Designing an antibody Fv against a Geobacter MerR family regulator

The target was a MerR family transcriptional regulator from Geobacter, possibly a single domain of it.

Target sequence: MAEQLPDKQYYKIGEVAAHLSIKASVLRFWESEFPQLHPGKSRSGQRLYTKHDLALAREICRLLYQEKMTIPGARRLLGQQWTGAEEKAEHDVAADRDRLLEQIKQQLIDLRDSL

Starting Fv, with the heavy chain (HC) and light chain (LC) each numbered sequentially: VH: EVQLVESGGGLIQPGGSLRLSCAASGLTFNVVGQSWVRQAPGKGLEWVSVIYVSGSTSYADSVKGRFTISRDNSKNTLYLQMNSLRAEDTAVYYCARDGLDTGSWGQGTLVTVSS VL: DIQMTQSPSSLSASVGDRVTITCQASQDIDILLNWYQQKPGKAPKLLIYDASRLQTGVPSRFSGSGSGTDFTFTISSLQPEDIATYYCQQESPTPFTFGQGTRLEIK

A model of the two together, with the target as the first chain:
């Protein structure tokens, strides 16, 4: 896996795709499959990936190509991991689901609804 | 090694309906979208519709409200329901898959709309 | 919708010539551009994706370049089997529009 991106505030979709060794059209498609991946667009309409978007795209790549998960499986796991920004709260009720459930509450619900 | 085979084309009168099928053989990893593209006799390629793994769809303006893309994952088959057909819908219809091995196209099925 | 304009609409060249076809998008599409080859009676074949990346199995005499709105497709040394119509297609937003095509013939 190549990780040779300079430290920048924003990355174009082509830079991210080259870094991940995937097609840019696959990245664009992931925007419609993973609700958390929401790069902004420039005034001309060009996608601008933040460092957060880049980190998310890297993780999606790992789940799909290294861990060999299906897109639904990766979406589900990613919702658990990436809801950390909203942890949320709590509801730890589902003991089995430990703290990840709290993390994924908002994002997983959004992801689930997009299915 | 993926092969796509379209079927369901034929001669139909204006206002009629047809359902096209695209059967895929072989396993495909990382398919992110499935599309229909058409080509009127002697003319260029025109994108018609796409369906994503999530089930989200999009259509060209010329077919919105008349055509419906769908799929049956258990049969590994893509469909295009075409209603209210017009003479300008006469074309060869190709199915195509987008993904890590982009470039898989069927050989097309001819739809002729003529009175 | 994004308009894709190819130039020229037709082109005649000799075997061994360098052939260049251009494609212009009406809006910035970054590198989300494909080039296809279509021979008569056949389905289109993807040659170049992401503006410049060669599809597996495609001869290295084919290449692409560009980003934003202006893109170039090049055949470095034309071969007889390259007679075809060539299309660009943007895949940035739907509708994923194609250029009008460039018909390439051998002199």
């Amino acid at each position: 896996m190549a990780e040779q991106l300079p430290d920048k505030q924003y990355y174009k979709i082509g830079e991210v795709a080259a870094h991940l060794s995937i097609k840019a059209s696959v990245l664009r498609f992931w925007e419609s499959e993973f609700p958390q991946l929401h790069p902004g667009k420039s005034r001309s309409g060009q996608r601008l990936y933040t460092k957060h978007d880049l980190a998310l795209a890297r993780e999606i790549c790992r789940l799909l190509y290294q861990e060999k998960m299906t897109i639904p499986g990766a979406r589900r796991l990613l919702g658990q991991q990436w809801t950390g920004a909203e942890e949320k709260a709590e509801h730890d009720v589902a003991a089995d689901r430990d703290r990840l459930l709290e993390q994924i509450k908002q994002q997983l619900i959004d992801l689930r609804d997009s299915l | 090694e993926v092969q796509l085979v379209e079927s369901g084309g034929g001669l139909i009168q204006p206002g009629g309906s047809l359902r096209l099928s695209c059967a895929a053989s072989g396993l495909t990893f990382n398919v992110v979208g499935q599309s229909w593209v058409r080509q009127a006799p002697g003319k260029g390629l025109e994108w018609v519709s796409v369906i994503y793994v999530s089930g989200s769809t999009s259509y060209a303006d010329s077919v919105k409200g008349r055509f419906t893309i769908s799929r049956d994952n258990s049969k590994n088959t893509l469909y295009l329901q075409m209603n209210s057909l017009r003479a300008e819908d006469t074309a060869v219809y190709y199915c195509a898959r987008d993904g890590l091995d982009t470039g898989s196209w069927g050989q097309g099925t001819l739809v002729t709309v003529s009175s | 919708d994004i308009q894709m304009t190819q130039s020229p609409s037709s082109l005649s060249a000799s075997v061994g010539d360098r052939v260049t076809i251009t494609c212009q998008a009406s809006q910035d599409i970054d590198i989300l551009l494909n080039w296809y080859q279509q021979k008569p009676g056949k389905a289109p074949k993807l040659l170049i994706y992401d503006a410049s990346r060669l599809q597996t199995g495609v001869p290295s005499r084919f290449s692409g370049s560009g980003s934003g709105t202006d893109f170039t497709f090049t055949i470095s040394s034309l071969q007889p089997e390259d007679i075809a119509t060539y299309y660009c297609q943007q895949e940035s937003p739907t509708p994923f529009t194609f250029g009008q095509g460039t018909r390439l013939e051998i002199k």

All structures, and the effect of every substitution, were predicted by computation rather than measured.

Round 1 introduced HC D98N + LC D50Q. HC D98 formed salt bridges with target K23 and R28, while LC D50 lay against target K23 and A24 and hydrogen-bonded to the A24 backbone. With these substitutions, predicted affinity fell sharply. No reliable binding pose emerged, possibly because two negative charges had been removed from beside a basic patch. The starting design remained the baseline.

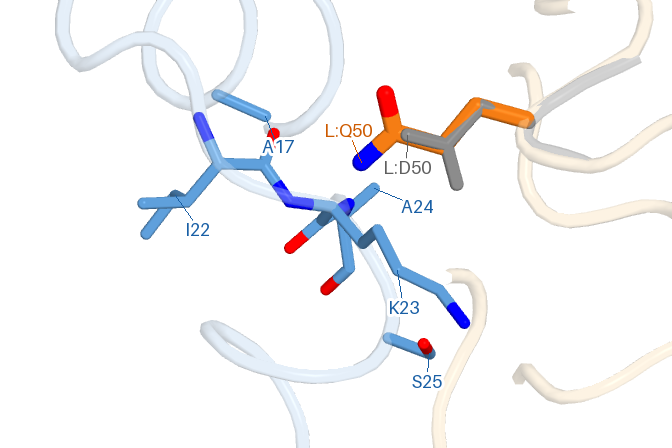
LC D50Q overlaid on the baseline pose near target K23 and A24, with the old side chain gray, the new one orange and target residues blue. In every panel, a dashed line is a polar contact in that particular model; some don't hold up in repeat predictions, and the text doesn't count them.

Round 2 examined LC D50E + R53V. LC D50 and R53 hydrogen-bonded to the target backbone at A24 and I22, respectively. Predicted binding was greatly diminished, and the Fv could not be placed with confidence. Glutamate preserved the charge, so its extra length or the loss of the arginine's hydrogen bond may have been responsible.

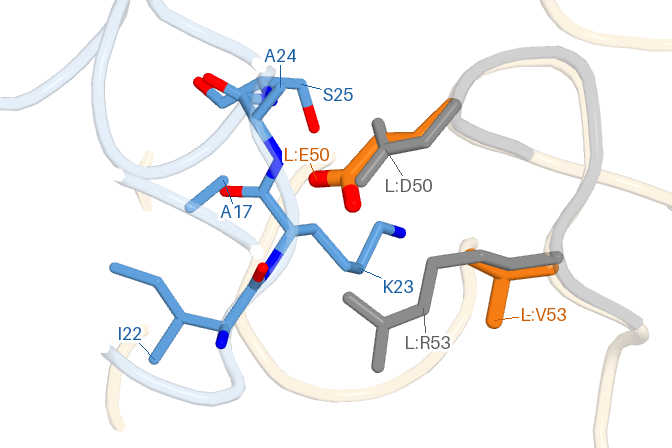
LC D50E + R53V overlaid on the baseline pose near target I22, K23 and A24.

Round 3 tried HC N30D + Y52F. HC N30 had no steady contact, and HC Y52 rested on target F29. The variant behaved as a severely compromised binder in the prediction. Its pose was uncertain, and the old contacts did not explain why two such modest substitutions cost so much.

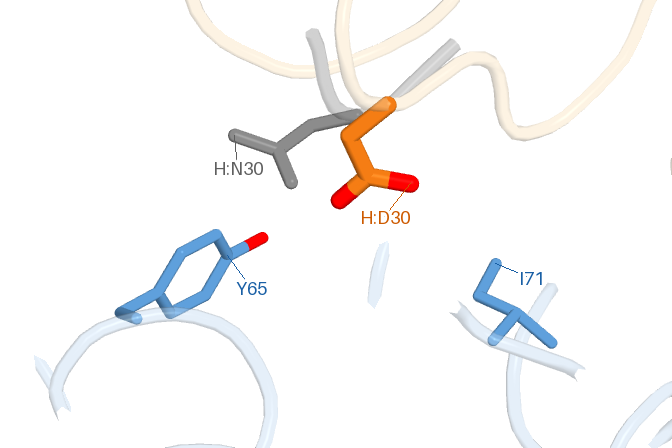
HC N30D overlaid on the baseline pose near target Y65 and I71.

Round 4 combined HC Y52R + LC S92K, replacing the ring on target F29 and a serine hydrogen-bonded to target R47. The computed verdict was detrimental. No dependable pose was found, but a lysine beside R47 would be expected to repel it, and arginine may have been a poor replacement for an aromatic ring.

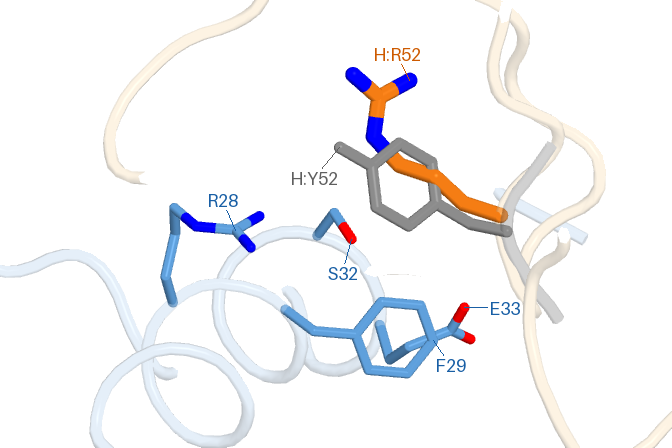
HC Y52R overlaid on the baseline pose near target R28, F29 and E33.

Round 5 made HC S54T + LC D30W. HC S54 hydrogen-bonded to target E33 through both backbone and side chain, and LC D30 touched target I13 and Q46. With this pair introduced, modelled affinity dropped steeply. The binding geometry was unresolved, though added bulk could have crowded either site.

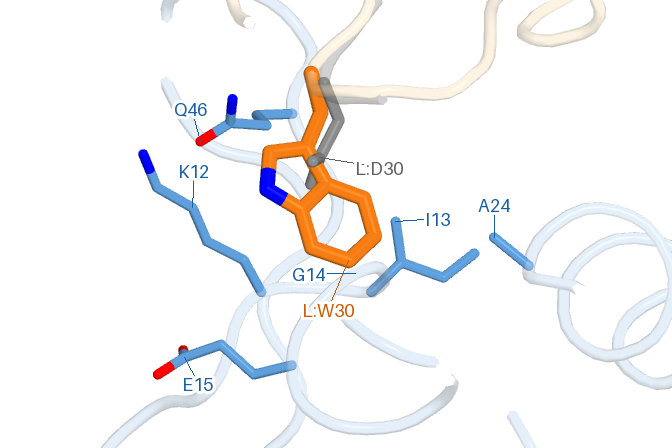
LC D30W overlaid on the baseline pose near target I13, G14 and Q46.

Round 6 examined HC Y52S + LC D30Y, altering the heavy chain's contact with target F29 and the light chain's with target I13 and Q46. Predicted binding was much weakened, with no convincing pose. Removing a ring from F29 and adding one at LC position 30 were both plausible causes.

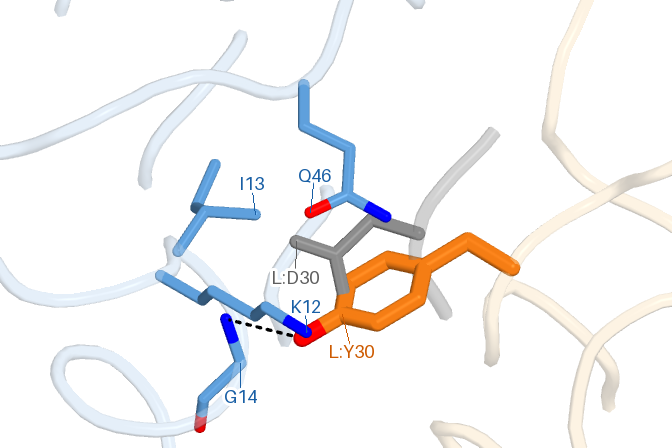
LC D30Y near target I13, G14 and Q46.

Round 7 introduced HC D101R + LC S92D. HC D101 had no steady contact, while LC S92 hydrogen-bonded to target R47 through its backbone and side chain. The variant behaved as a greatly improved binder in the prediction and became the baseline.

LC D92 formed salt bridges with target R28 and R47, and its backbone hydrogen-bonded to R28. HC R101 lay against target S21 and I22 and hydrogen-bonded to the S21 backbone. The pose also shifted. HC L100 now met target I22 and made a backbone-to-backbone hydrogen bond with K23, while the HC T102 side chain lost its bond to K23. Target E33 gained a hydrogen bond from HC S56 and lost those from the backbones of HC V53 and S54. A carboxylate between two arginines was an attractive explanation, but its effect could not be separated from that of HC D101R.

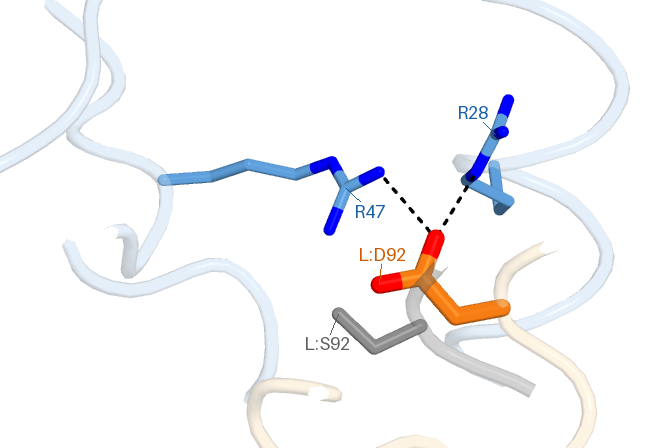
LC S92D with target R28 and R47.

Round 8 tested HC G99P + T102Y + LC L32R + D50F. HC G99 grazed target K23 and V26, and the HC T102 backbone hydrogen-bonded to K23. LC L32 touched target A24, S25 and R28, and LC D50 still met K23 and A24. The computed verdict was strongly detrimental. No trustworthy pose remained, but losing an acid and adding an arginine near target K23 and R28 probably worsened the charge match, and proline may have distorted the loop.

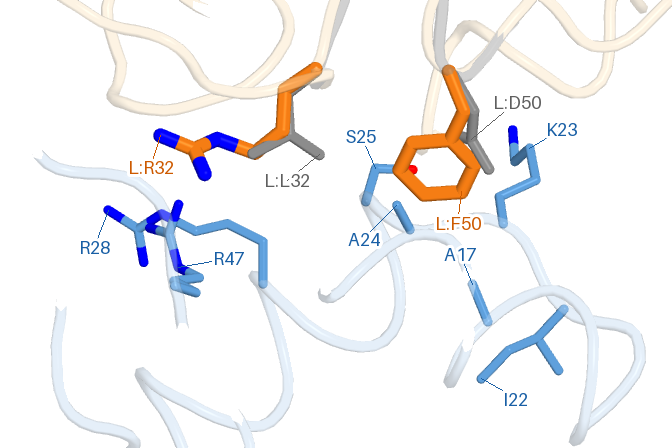
LC L32R + D50F overlaid on the baseline pose near target K23, A24, S25 and R28.

Round 9 made HC F29S + Q34D + Y52F + T102S. HC F29 and Q34 had no steady contacts, HC Y52 rested on target F29, and the HC T102 backbone bonded to target K23. With these substitutions, predicted affinity rose, and the variant became the baseline. HC F52 and S102 preserved the old contacts, while HC S29 and D34 made no steady ones, so the contacts left the gain unexplained. The tyrosine hydroxyl appeared dispensable here, suggesting that the loss in round 3 came from HC N30D or the different sequence context.

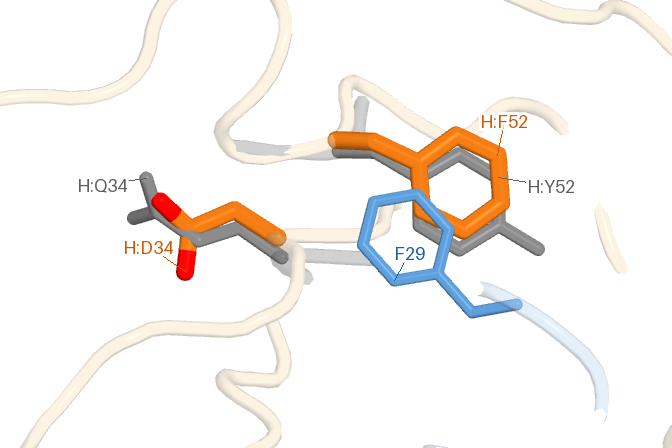
HC Q34D + Y52F with target F29.

Round 10 examined HC V53Y + LC D28G + D30F + D92V. HC V53 touched target F29, and LC D28 touched target G45. LC D30 met target Q46 and held R47 by a salt bridge and a hydrogen bond to its backbone, while LC D92 paired with target R28 and R47. Predicted binding was greatly diminished, and the pose became uncertain. Stripping three acids from the light chain, two of them paired with arginines, was a likely contributor.

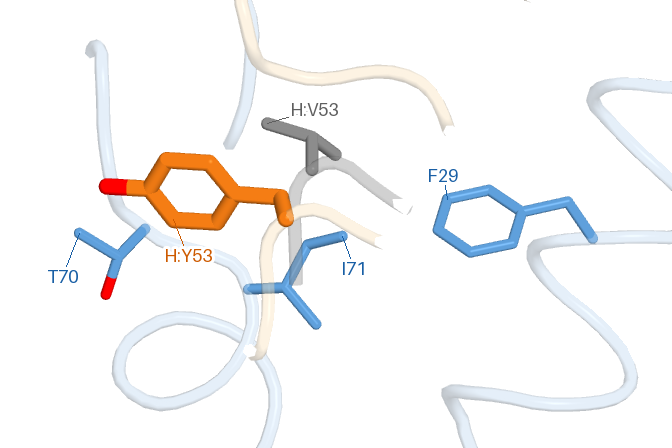
HC V53Y overlaid on the baseline pose near target F29 and I71.

Round 11 tried HC N30W + LC D92Q. In the baseline, HC N30 lay against target Y65, and LC D92 bridged target R28 and R47. The variant behaved as a far poorer binder in the prediction. HC W30 found no steady contact, and LC Q92 touched R28 without either salt bridge. LC E91 gained a salt bridge to target K23, but the bond from HC S56 to target E33 was among several contacts lost. Charge seemed important at LC position 92, although the tryptophan may have shared the blame.

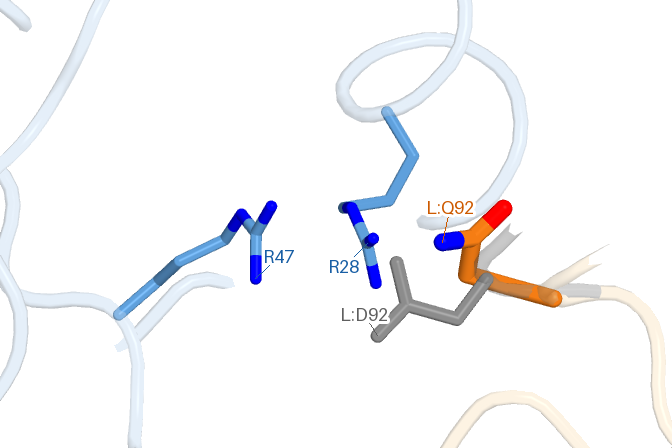
LC D92Q with target R28 and R47.

Round 12 combined HC V53I + LC D28E + D30S + P93I. The original residues respectively touched target F29, touched G45, engaged Q46 and R47, and grazed R28. The computed verdict was heavily unfavorable. HC I53 reached target I71 as well as F29, and LC I93 still only brushed R28. LC E28 and S30 made just glancing contacts. Losing the hold of LC D30 on target R47 probably outweighed any added hydrophobic packing.

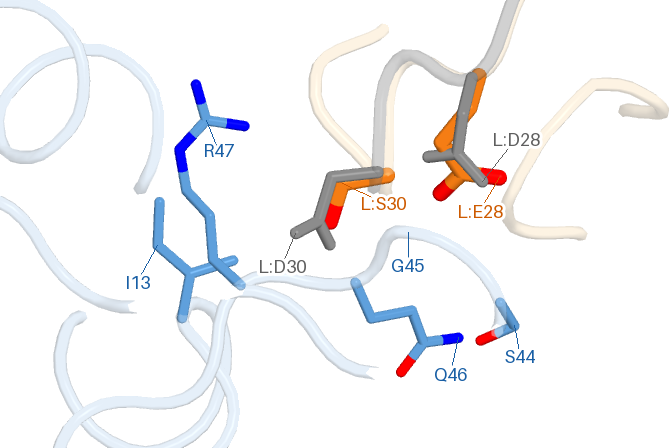
LC D28E + D30S near target I13, G45, Q46 and R47.

Round 13 introduced HC N30W + G99W + S102Y + LC Y49E. HC N30 touched target Y65, and the other three residues clustered at target K23, which HC G99 grazed, the HC S102 backbone hydrogen-bonded to, and LC Y49 leaned against. With this set introduced, predicted affinity fell sharply. LC E49 gained a salt bridge to K23, the HC W99 backbone bonded to it, and HC W30 met target F29 and I71. However, the pose shifted, separating HC F52 from target F29 and breaking the bonds from HC S54 and S56 to target E33. The large rings may have made room for themselves at the expense of more useful contacts.

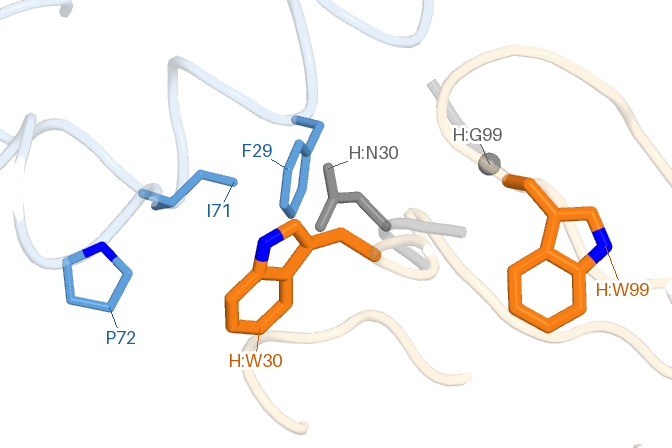
HC N30W + G99W near target F29, I71 and P72, with the baseline binder overlaid on the variant's pose.

Round 14 examined LC D28G + D92L, replacing the acid beside target G45 and the one bridging target R28 and R47. Modelled binding was greatly reduced. LC G28 had no steady contact, and LC L92 merely rested on R28. The salt bridge from LC D30 to target R47 also disappeared, as did hydrogen bonds from HC S56 and S102. As in rounds 10 and 11, a neutral residue at LC position 92 accompanied a large loss, though it was never tested alone.

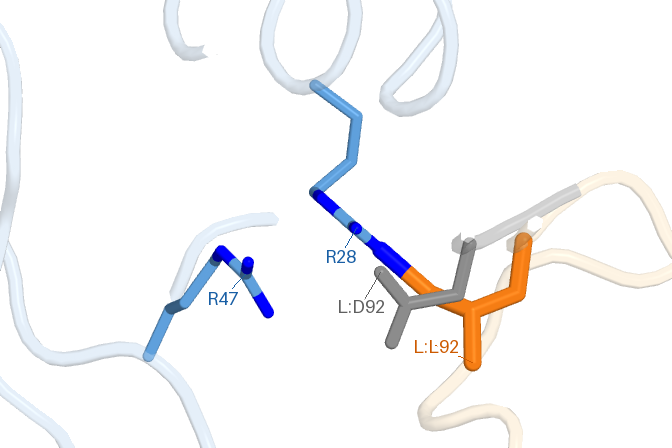
LC D92L with target R28 and R47.

Round 15 tested HC V32Y + S56F. HC V32 sat against target V26 and F29, and HC S56 hydrogen-bonded to target E33. The variant behaved as a badly compromised binder in the prediction. HC Y32 kept the valine's contacts and added target S25, but HC F56 had no steady partner. Polar links to target S21, K23 and R47 were also lost, suggesting that the larger side chains disturbed the fit well beyond their own sites.

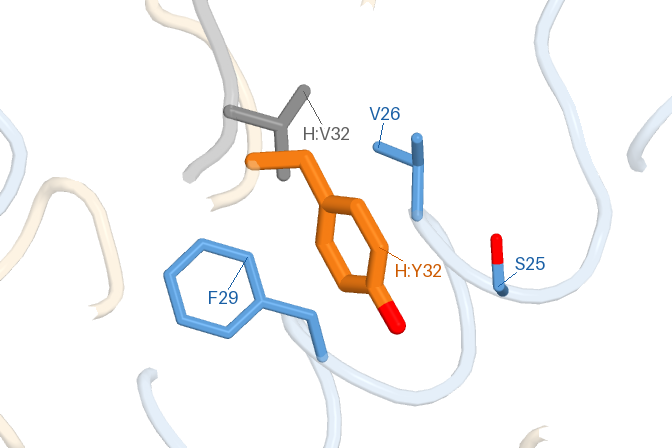
HC V32Y with target S25, V26 and F29.

The best design overall came from round 9. It carried HC F29S + Q34D + Y52F + D101R + T102S + LC S92D and was predicted to bind far better than the starting Fv, with a confidently modelled interface.

Final sequence: VH: EVQLVESGGGLIQPGGSLRLSCAASGLTSNVVGDSWVRQAPGKGLEWVSVIFVSGSTSYADSVKGRFTISRDNSKNTLYLQMNSLRAEDTAVYYCARDGLRSGSWGQGTLVTVSS VL: DIQMTQSPSSLSASVGDRVTITCQASQDIDILLNWYQQKPGKAPKLLIYDASRLQTGVPSRFSGSGSGTDFTFTISSLQPEDIATYYCQQEDPTPFTFGQGTRLEIK

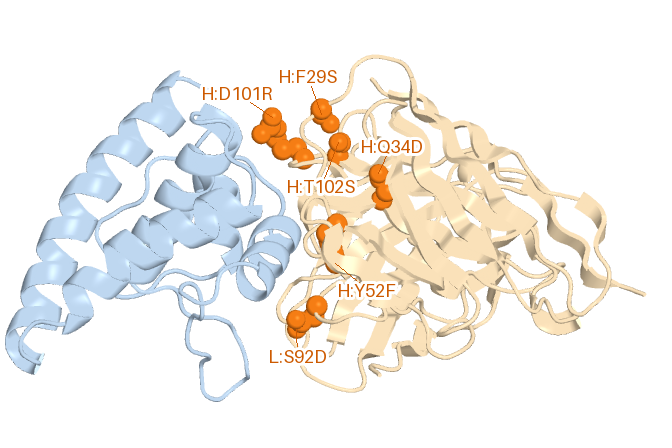
The whole final complex, with the target pale blue, the binder pale orange and side chains that differ from the start as orange spheres.

Taken together, the predictions favored aspartates facing the target's basic residues: LC D92 between R28 and R47, LC D30 at R47, and HC D98 and LC D50 at K23. They favored hydrophobic side chains at HC V32, F52 and V53 around target F29, at HC L100 against target I22, V26 and Y65, and at LC I31 and L32 near target A24. Small hydroxyl side chains at HC S54 and S56 suited target E33, and the long side chain of HC R101 reached the target backbone at S21.

The predictions disfavored variants that replaced those aspartates, brought positive charge near target R28 and R47, or put large rings in place of small interface residues, even when new contacts appeared. Because every round changed several residues, these preferences were inferred from combinations rather than from single substitutions.